Designing a minibinder against a HicB family antitoxin

The surface covered by the binder was built mostly from the target's strands and the loops beside them. Small and nonpolar residues ran across it, with glutamates toward one end and a helix carrying tryptophan and arginine toward the other. The target was a type II toxin-antitoxin system HicB family antitoxin from unclassified Chloroflexota, possibly a single domain of it, and the binder was a 75-residue minibinder. All structures and changes in binding described here were predicted by computation, and none was checked by measurement.

Target sequence: MTKRRASNEKLDEILRRPYTIEIEYGETPEEGVAAYVAEWPGCITAGATREEALARIGDAMRDWAAARLARRQRVAEPLKEYGGTIVTRLPRSLHRDAEKRAEHEGVSLNQWVATTLARAIGSPAEVRRSKARARAGTRPRRRAS

Starting binder sequence: SFLAEMGPANNALKIALRIKEEQGVQIDIGFIENGQRTVKAMAEYLKKLDPNSPDGQKLRSIYDQSKSIVEKLMQ

Here is the predicted structure of the unmutated complex.
């Protein structure tokens, strides 16, 4: 009996997205090399060489995503794909007050909102990245999902 | 060999602990469970080695580090 493969199609779609794979050498030769997915805490492989670690990461990513889908849990999207538009309804007074604050700080409304949201989430790394983008005038990255 | 695989395995555990501590996130339960199985396998292999041999001493060191890390990942 052949099972429906709808989850395999979703899995293949996820695995084609531009996830960030990092390579990290161990502190000693005996610790070899690790490859891991930045967006997926715990999706890590290791081997004696860079090639060995990288050869294993694809299967590890498939296993990670499949386990998440089987548990009906979210699979974190690639960091490169965040930076899209959020559409929400705001009272006019809140919108105007946000505009005034952004103008006072010398940044765009969008940048002020991103920085404020990062602070509310409590992510120092995200706050630093948002601040760096505001100083450089960098626009949010295009979404690819 | 078993010993040649355990150094890289310990390195992966070290990286996971750093990620947990620096990012304040929980590490995937599947990774932690795999780490637990690896630590258990190390314990069984240690029973077969001369504890005073270079290989015995090396695996003991890796085992102690790996066991401690797995415990911290579960917290």
């Amino acid at each position: 009996m052949t099972k429906r493969r709808a989850s395999n199609e979703k899995l293949d779609e996820i695995l084609r997205r531009p996830y960030t794979i990092e390579i990290e050498y161990g502190e000693t030769p005996e610790e070899g090399v690790a490859a891991y997915v930045a967006e997926w805490p715990g999706c890590i492989t290791a081997g004696a060489t860079r090639e060995e670690a990288l050869a294993r990461i694809g299967d590890a990513m498939r296993d990670w995503a499949a386990a998440r889908l089987a548990r009906r849990q979210r699979v974190a999207e690639p960091l490169k794909e965040y930076g899209g538009t959020i559409v929400t309804r705001l009272p006019r007074s809140l919108h105007r007050d946000a505009e005034k604050r952004a103008e006072h700080e010398g940044v765009s409304l969008n940048q002020w909102v991103a920085t404020t949201l990062a602070r509310a989430i409590g992510s120092p790394a995200e706050v630093r990245r948002s601040k760096a983008r505001a100083r450089a005038g960098t626009r949010p990255r295009r979404r690819a999902s | 060999s078993f010993l040649a695989e355990m150094g890289p395995a310990n390195n992966a555990l070290k990286i996971a602990l750093r990620i947990k501590e620096e990012q304040g996130v929980q590490i995937d339960i599947g990774f932690i469970e795999n780490g637990q199985r690896t630590v258990k396998a190390m314990a069984e292999y240690l029973k077969k080695l001369d504890p005073n041999s270079p290989d015995g001493q090396k695996l003991r060191s890796i085992y102690d580090q790996s066991k401690s890390i797995v415990e911290k990942l579960m917290q």

The binder's first helix lay across the target's Glu24, Glu31, Tyr36, Ala46 and Gly47. The following loop reached the target's Pro41, Trp64 and Arg71, and the second and third helices added smaller contacts. Each mutant was made from the best design so far, called the working design, and compared with it.

1. The first swap was A12R, in the binder's first helix, where Ala12 only grazed the target's Ile44 and Ala46. The mutant underperformed the starting design in silico. Arg12 donated a hydrogen bond to the backbone of Ile44 and lay against Ile44, Thr45 and Ala46. These added contacts did not explain the loss, though a long, charged side chain may have been costly to fit against an uncharged strand.

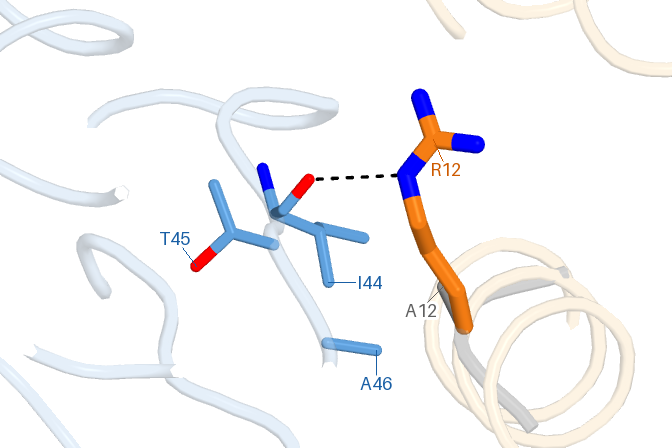
A12R beside the target's Ile44, Thr45 and Ala46, with the old side chain in gray, the new one in orange and target residues in blue. Throughout, dashed lines are the polar contacts of just the one model drawn; the discussion ignores those that don't recur across predictions.

2. A12P replaced the same alanine, with its light touch on the target's Ile44 and Ala46. Predicted binding was much weaker. Pro12 rested on Ala46, but the binder's Pro8 lost its contact with that residue, and its Asp28 lost a salt bridge to the target's Arg71. Proline lacks the amide hydrogen needed within a helix, so it probably distorted the first helix.

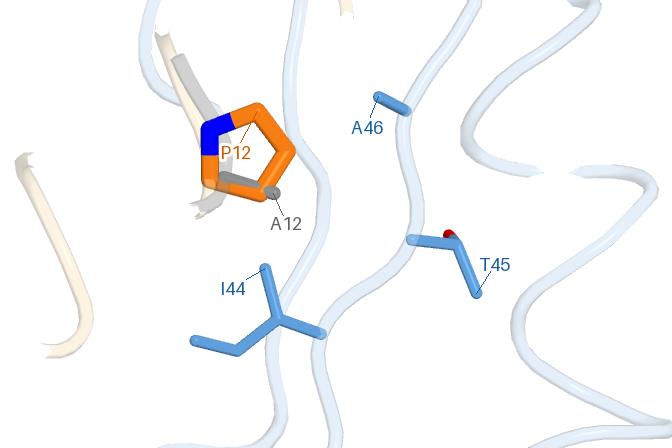
A12P with the target's Ile44, Thr45 and Ala46.

3. A12L put leucine in place of the small methyl side chain that brushed the target's Ile44 and Ala46. It was predicted to diminish binding greatly. The mutant could not be placed reliably on the target, so there were no contacts to interpret. Leucine suits helices and nonpolar neighbors, which left lack of room as a plausible cause. The starting sequence remained the working design.

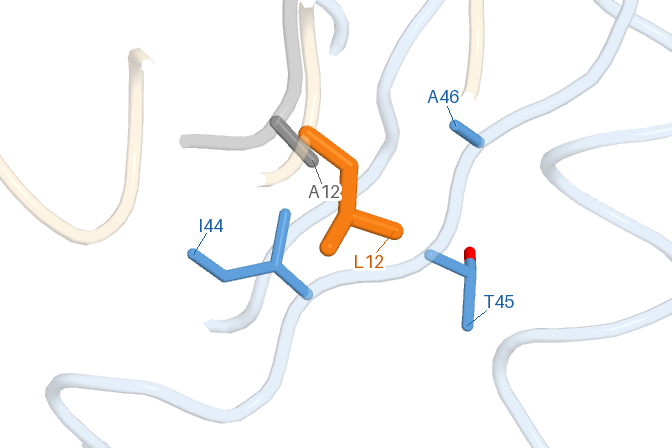
A12L with the target's Ile44, Thr45 and Ala46.

4. P8Y/I19H changed two sites in the first helix. Pro8 had touched the target's Glu31, Ala46 and Gly47, and Ile19 had leaned on its Tyr36. The pair outperformed the starting design in silico and became the working design. Tyr8 kept the proline's partners and extended to Glu30, Gly32 and Ala48, while His19 stayed against Tyr36. Elsewhere in the binder, Glu5 gained a salt bridge to the target's Arg56 while approaching the like-charged Glu52, and Ala12 settled onto Ile44. The binder's Arg18 lost its hydrogen bond to Tyr36, and its Lys58 no longer lay snugly against Glu30. A flat ring over glycine and alanine was an attractive explanation, but the credit could not be divided between the swaps.

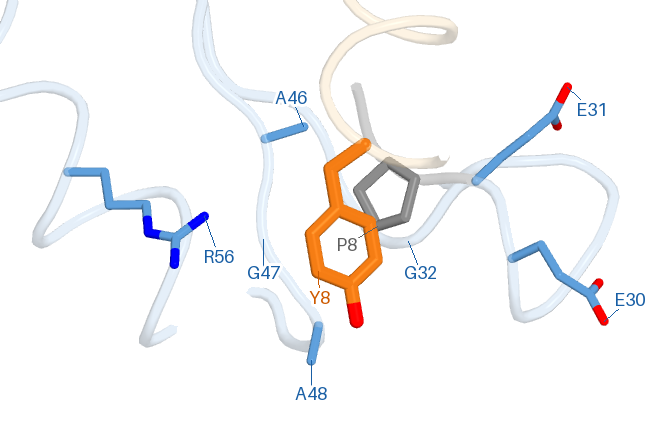
P8Y with the target's Glu30, Glu31, Gly32, Ala46, Gly47, Ala48 and Arg56.

5. F31W enlarged a ring in the binder's second helix, where Phe31 sat on the target's Gly42 and Ile44. Predicted binding was weaker. Trp31 kept both contacts and added a hydrogen bond to the Gly42 backbone, and the binder's Ile27 also reached Gly42. However, the backbone hydrogen bond between the binder's Asp28 and the target's Pro41 disappeared. The bulkier ring may have nudged the loop, trading a well-placed bond for a less useful one.

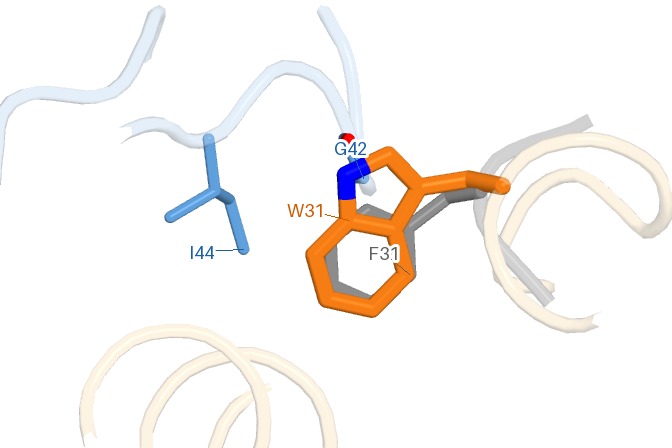
F31W with the target's Gly42 and Ile44.

6. In Y8W/A16F, the binder's Tyr8 had covered the target's Glu30 to Gly32 and Ala46 to Ala48, while Ala16 had just skimmed Ile44. This mutant underperformed the working design by a wide margin in silico. Trp8 gave up Glu30 and Gly32, and Phe16 pressed against Pro41, Gly42 and Ile44. The binder shifted, separating its Glu5 from the target's Arg56 and Glu52, and its Ile27 from Pro41. The added bulk probably displaced the helix, although either swap could have been responsible.

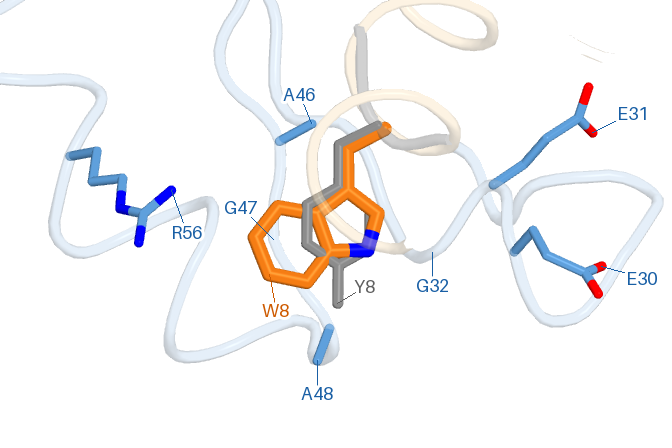
Y8W with the target's Glu30 to Gly32, Ala46 to Ala48 and Arg56, the earlier binder being superimposed on the new pose.

7. D28L altered the binder's loop. Asp28 made a backbone hydrogen bond with the target's Pro41, lay against Trp64 and formed salt bridges with Arg68 and Arg71. The swap was predicted to diminish binding sharply. Leu28 retained only the Trp64 contact, and the neighboring Ile27 came away from Pro41. Leucine could not pair with the arginines, and the lost backbone bond suggested that the aspartate had also helped hold the loop in position.

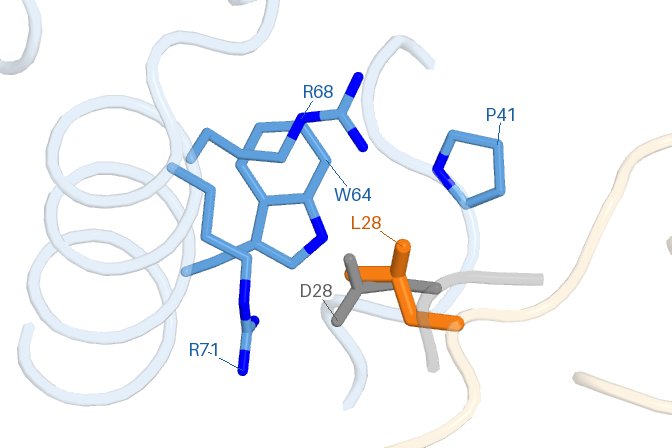
D28L with the target's Pro41, Trp64, Arg68 and Arg71.

8. N11F returned to the first helix, where Asn11 touched the target's Glu31 and hydrogen-bonded to its backbone. It was predicted to boost binding, and the swap joined P8Y/I19H in the working design. Phe11 gave up the hydrogen bond but spread over Glu24, Tyr25, Gly26, Glu31, Gly32, Val33 and Ala34. Glycine and alanine leave the backbone accessible, so a flat ring could lie close to it. Burying this broad patch probably outweighed the lost polar contact.

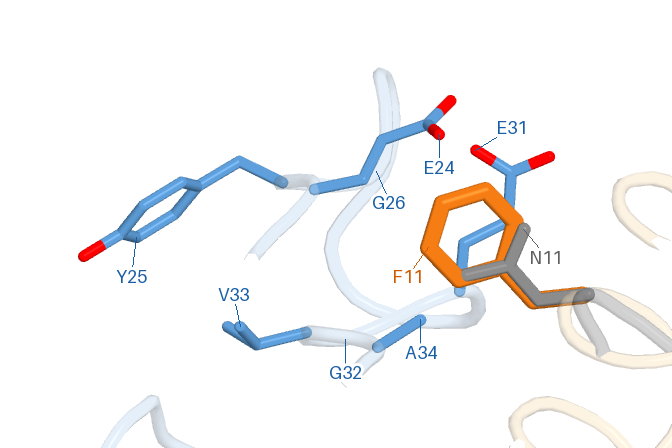
N11F with the target's Glu24 to Gly26 and Glu31 to Ala34.

9. Y8F removed the hydroxyl from the binder's Tyr8, which spanned the target's Glu30 to Gly32 and Ala46 to Ala48. Predicted binding was essentially unchanged, and the working design kept its tyrosine. Phe8 touched all the same residues, implying that the ring did the work at this position and the hydroxyl added little.

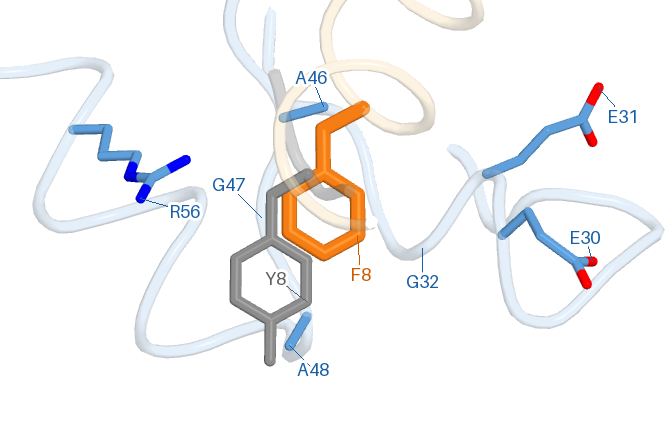
Y8F with the target's Glu30 to Gly32, Ala46 to Ala48 and Arg56.

10. E5W/F11L combined two swaps in the first helix. Glu5 had paired with the target's Arg56 while sitting near Glu52, and Phe11 had covered Glu24 to Gly26 and Glu31 to Ala34. The combination underperformed in silico. Trp5 lay against Arg56 without a salt bridge, and Leu11 reached only Gly26, Val33 and Ala34. The binder moved, and its Tyr8 left the target's Glu30. The lost charge pair, the smaller footprint at position 11, or both may have mattered.

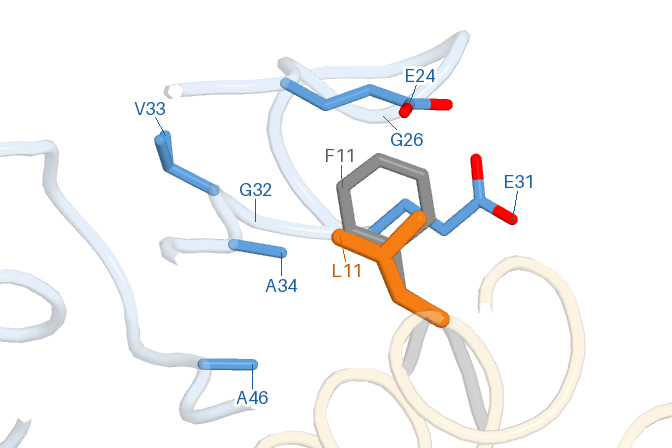
F11L with the target's Glu24, Gly26, Glu31 to Ala34 and Ala46.

11. Y8W/F11R replaced both of the binder's rings around the target's Glu31 and Gly32, Tyr8 on the Ala46 side and Phe11 on the Glu24 side. Predicted binding was far weaker. In a shifted pose, Trp8 touched Ala46 to Ala48 and Arg56. Arg11 formed a salt bridge with Glu24, hydrogen-bonded to the backbones of Glu24 and Glu31, and touched Ala46. The binder's Lys14 lost its salt bridge to Glu31, and its Ile15 left Glu24. The new polar bonds apparently could not repay the lost packing, though neither swap could be blamed alone.

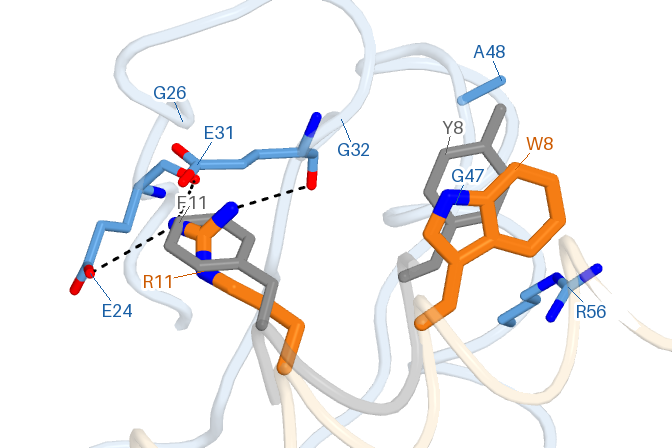
Y8W/F11R with the target's Glu24, Gly26, Glu31, Gly32, Gly47, Ala48 and Arg56.

12. K14Q removed the charge of the binder's Lys14, a first-helix residue that formed a salt bridge with the target's Glu31. The mutant performed about as well as the working design in silico and was not carried forward. Gln14 hydrogen-bonded to the same glutamate, so a neutral polar partner seemed sufficient there.

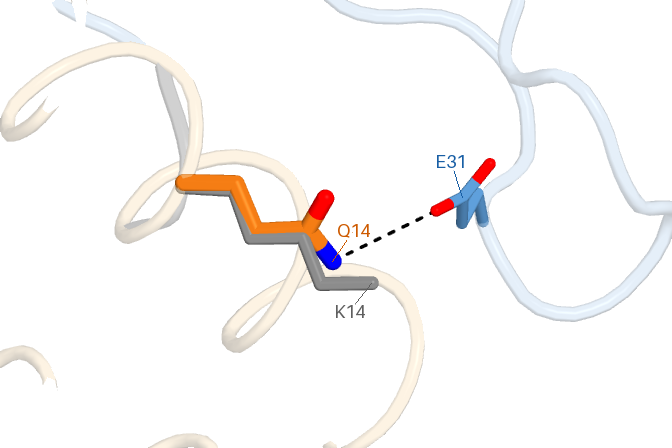
K14Q with the target's Glu31.

13. F11K put lysine in place of the binder's Phe11, whose ring lay over the target's Glu24 to Gly26 and Glu31 to Ala34. The swap was predicted to diminish binding. Lys11 made a salt bridge with Glu24 and touched Gly26 and Glu31, but left Tyr25 and Gly32 to Ala34 behind. Despite the nearby glutamates, this site appeared to reward nonpolar coverage more than complementary charge.

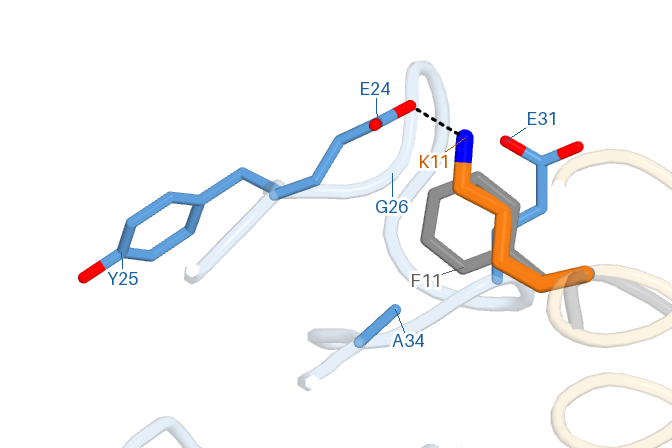
F11K with the target's Glu24 to Gly26, Glu31 and Ala34, the earlier binder being superimposed on the new pose.

14. Y8H/R18Y changed the binder's Tyr8, which lay across the target's Glu30 to Gly32 and Ala46 to Ala48, and its Arg18, which paired with Glu24. The mutant underperformed badly in silico. His8 held only Ala46 to Ala48, and Tyr18 found no lasting partner on the target. The first helix thus lost contacts toward both ends, and either loss could have driven the result.

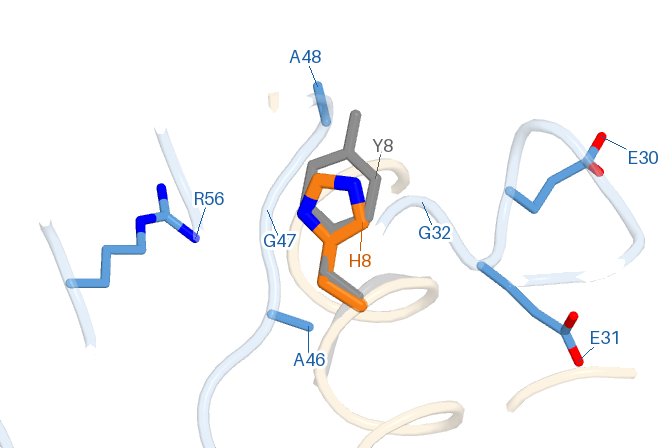
Y8H with the target's Glu30 to Gly32, Ala46 to Ala48 and Arg56.

15. In A12V/K58E, the binder's Ala12 had rested on the target's Ile44, and Lys58 in the third helix had formed a salt bridge with Glu30. Predicted binding was weaker. Val12 touched Ile44, Thr45 and Ala46, while Glu58 put a negative charge near Glu30. The binder also lost the contacts of its Phe11 with Gly32 and its Phe31 with Ile44, along with the backbone bond from its Asp28 to Pro41. Crowding by valine would fit the earlier swaps at position 12, but charge repulsion was also plausible.

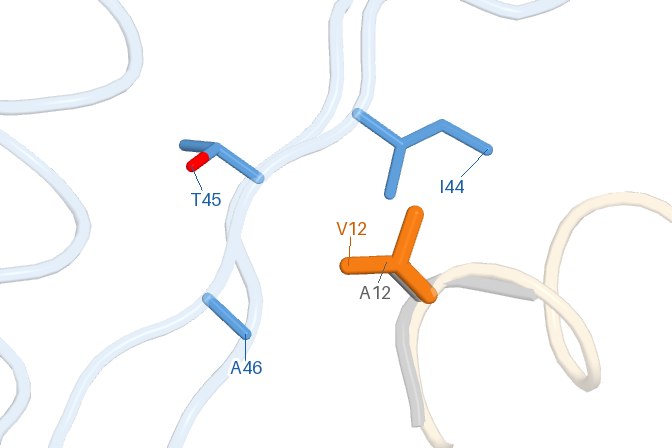
A12V with the target's Ile44, Thr45 and Ala46.

16. F11H exchanged the binder's Phe11, spread over the target's Glu24 to Gly26 and Glu31 to Ala34, for a smaller, polar ring. It underperformed the working design in silico. The binder shifted, and His11 touched only Glu24, Glu31 and Ala34, with a hydrogen bond to the Glu31 backbone like that of the original asparagine. Aromatic character alone seemed insufficient without phenylalanine's size and nonpolar face.

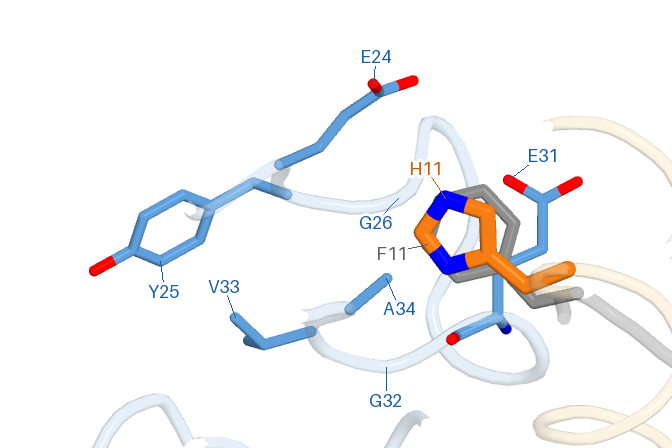
F11H with the target's Glu24 to Gly26 and Glu31 to Ala34.

The best design overall was mutant 8, carrying P8Y/N11F/I19H. Its predicted binding was much stronger than that of the starting design, and its interface was modelled with confidence.

Final binder sequence: SFLAEMGYANFALKIALRHKEEQGVQIDIGFIENGQRTVKAMAEYLKKLDPNSPDGQKLRSIYDQSKSIVEKLMQ

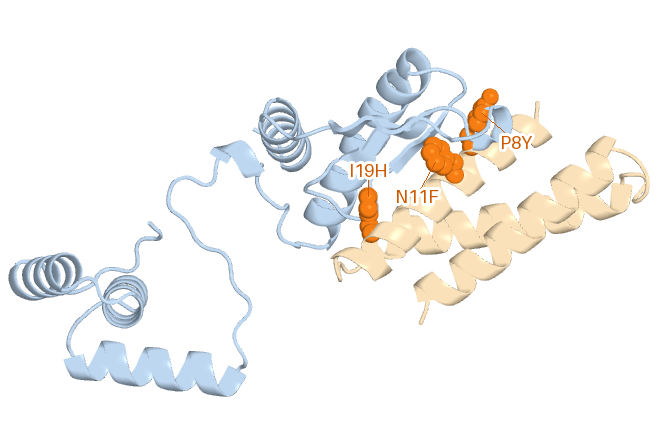
The final complex, with the target in pale blue, the binder in pale orange and the side chains that differ from the start as orange spheres.

The predictions favored flat rings on the binder's first helix, laid over the target's glycine- and alanine-rich patches. Position 8 accepted tyrosine or phenylalanine about equally. Position 11 preferred phenylalanine to asparagine, lysine or histidine. Position 12, facing the target's Ile44, did best as alanine, and position 31, over Gly42 and Ile44, did better as phenylalanine than as tryptophan. The binder's Ile15, His19, Val25 and Ile27 completed the packing around the target's Tyr36 and Pro41, though none was varied alone.

Among polar contacts, the predictions most clearly favored the binder's Asp28, paired with the target's Arg68 and Arg71 and bonded through its backbone to Pro41. Position 14 could meet Glu31 with either lysine or glutamine. The binder's Glu5, Arg18 and Lys58 matched the target's Arg56, Glu24 and Glu30, but were changed only alongside other swaps, so their individual value remained uncertain. Tryptophan or histidine at position 8, leucine or arginine at 11 and phenylalanine at 16 likewise appeared only in double mutants, all of which underperformed in silico. The clearest things to avoid, by these predictions, were bulk or proline at position 12, a nonpolar replacement for Asp28, and trading the broad coverage of Phe11 for a hydrogen bond or salt bridge.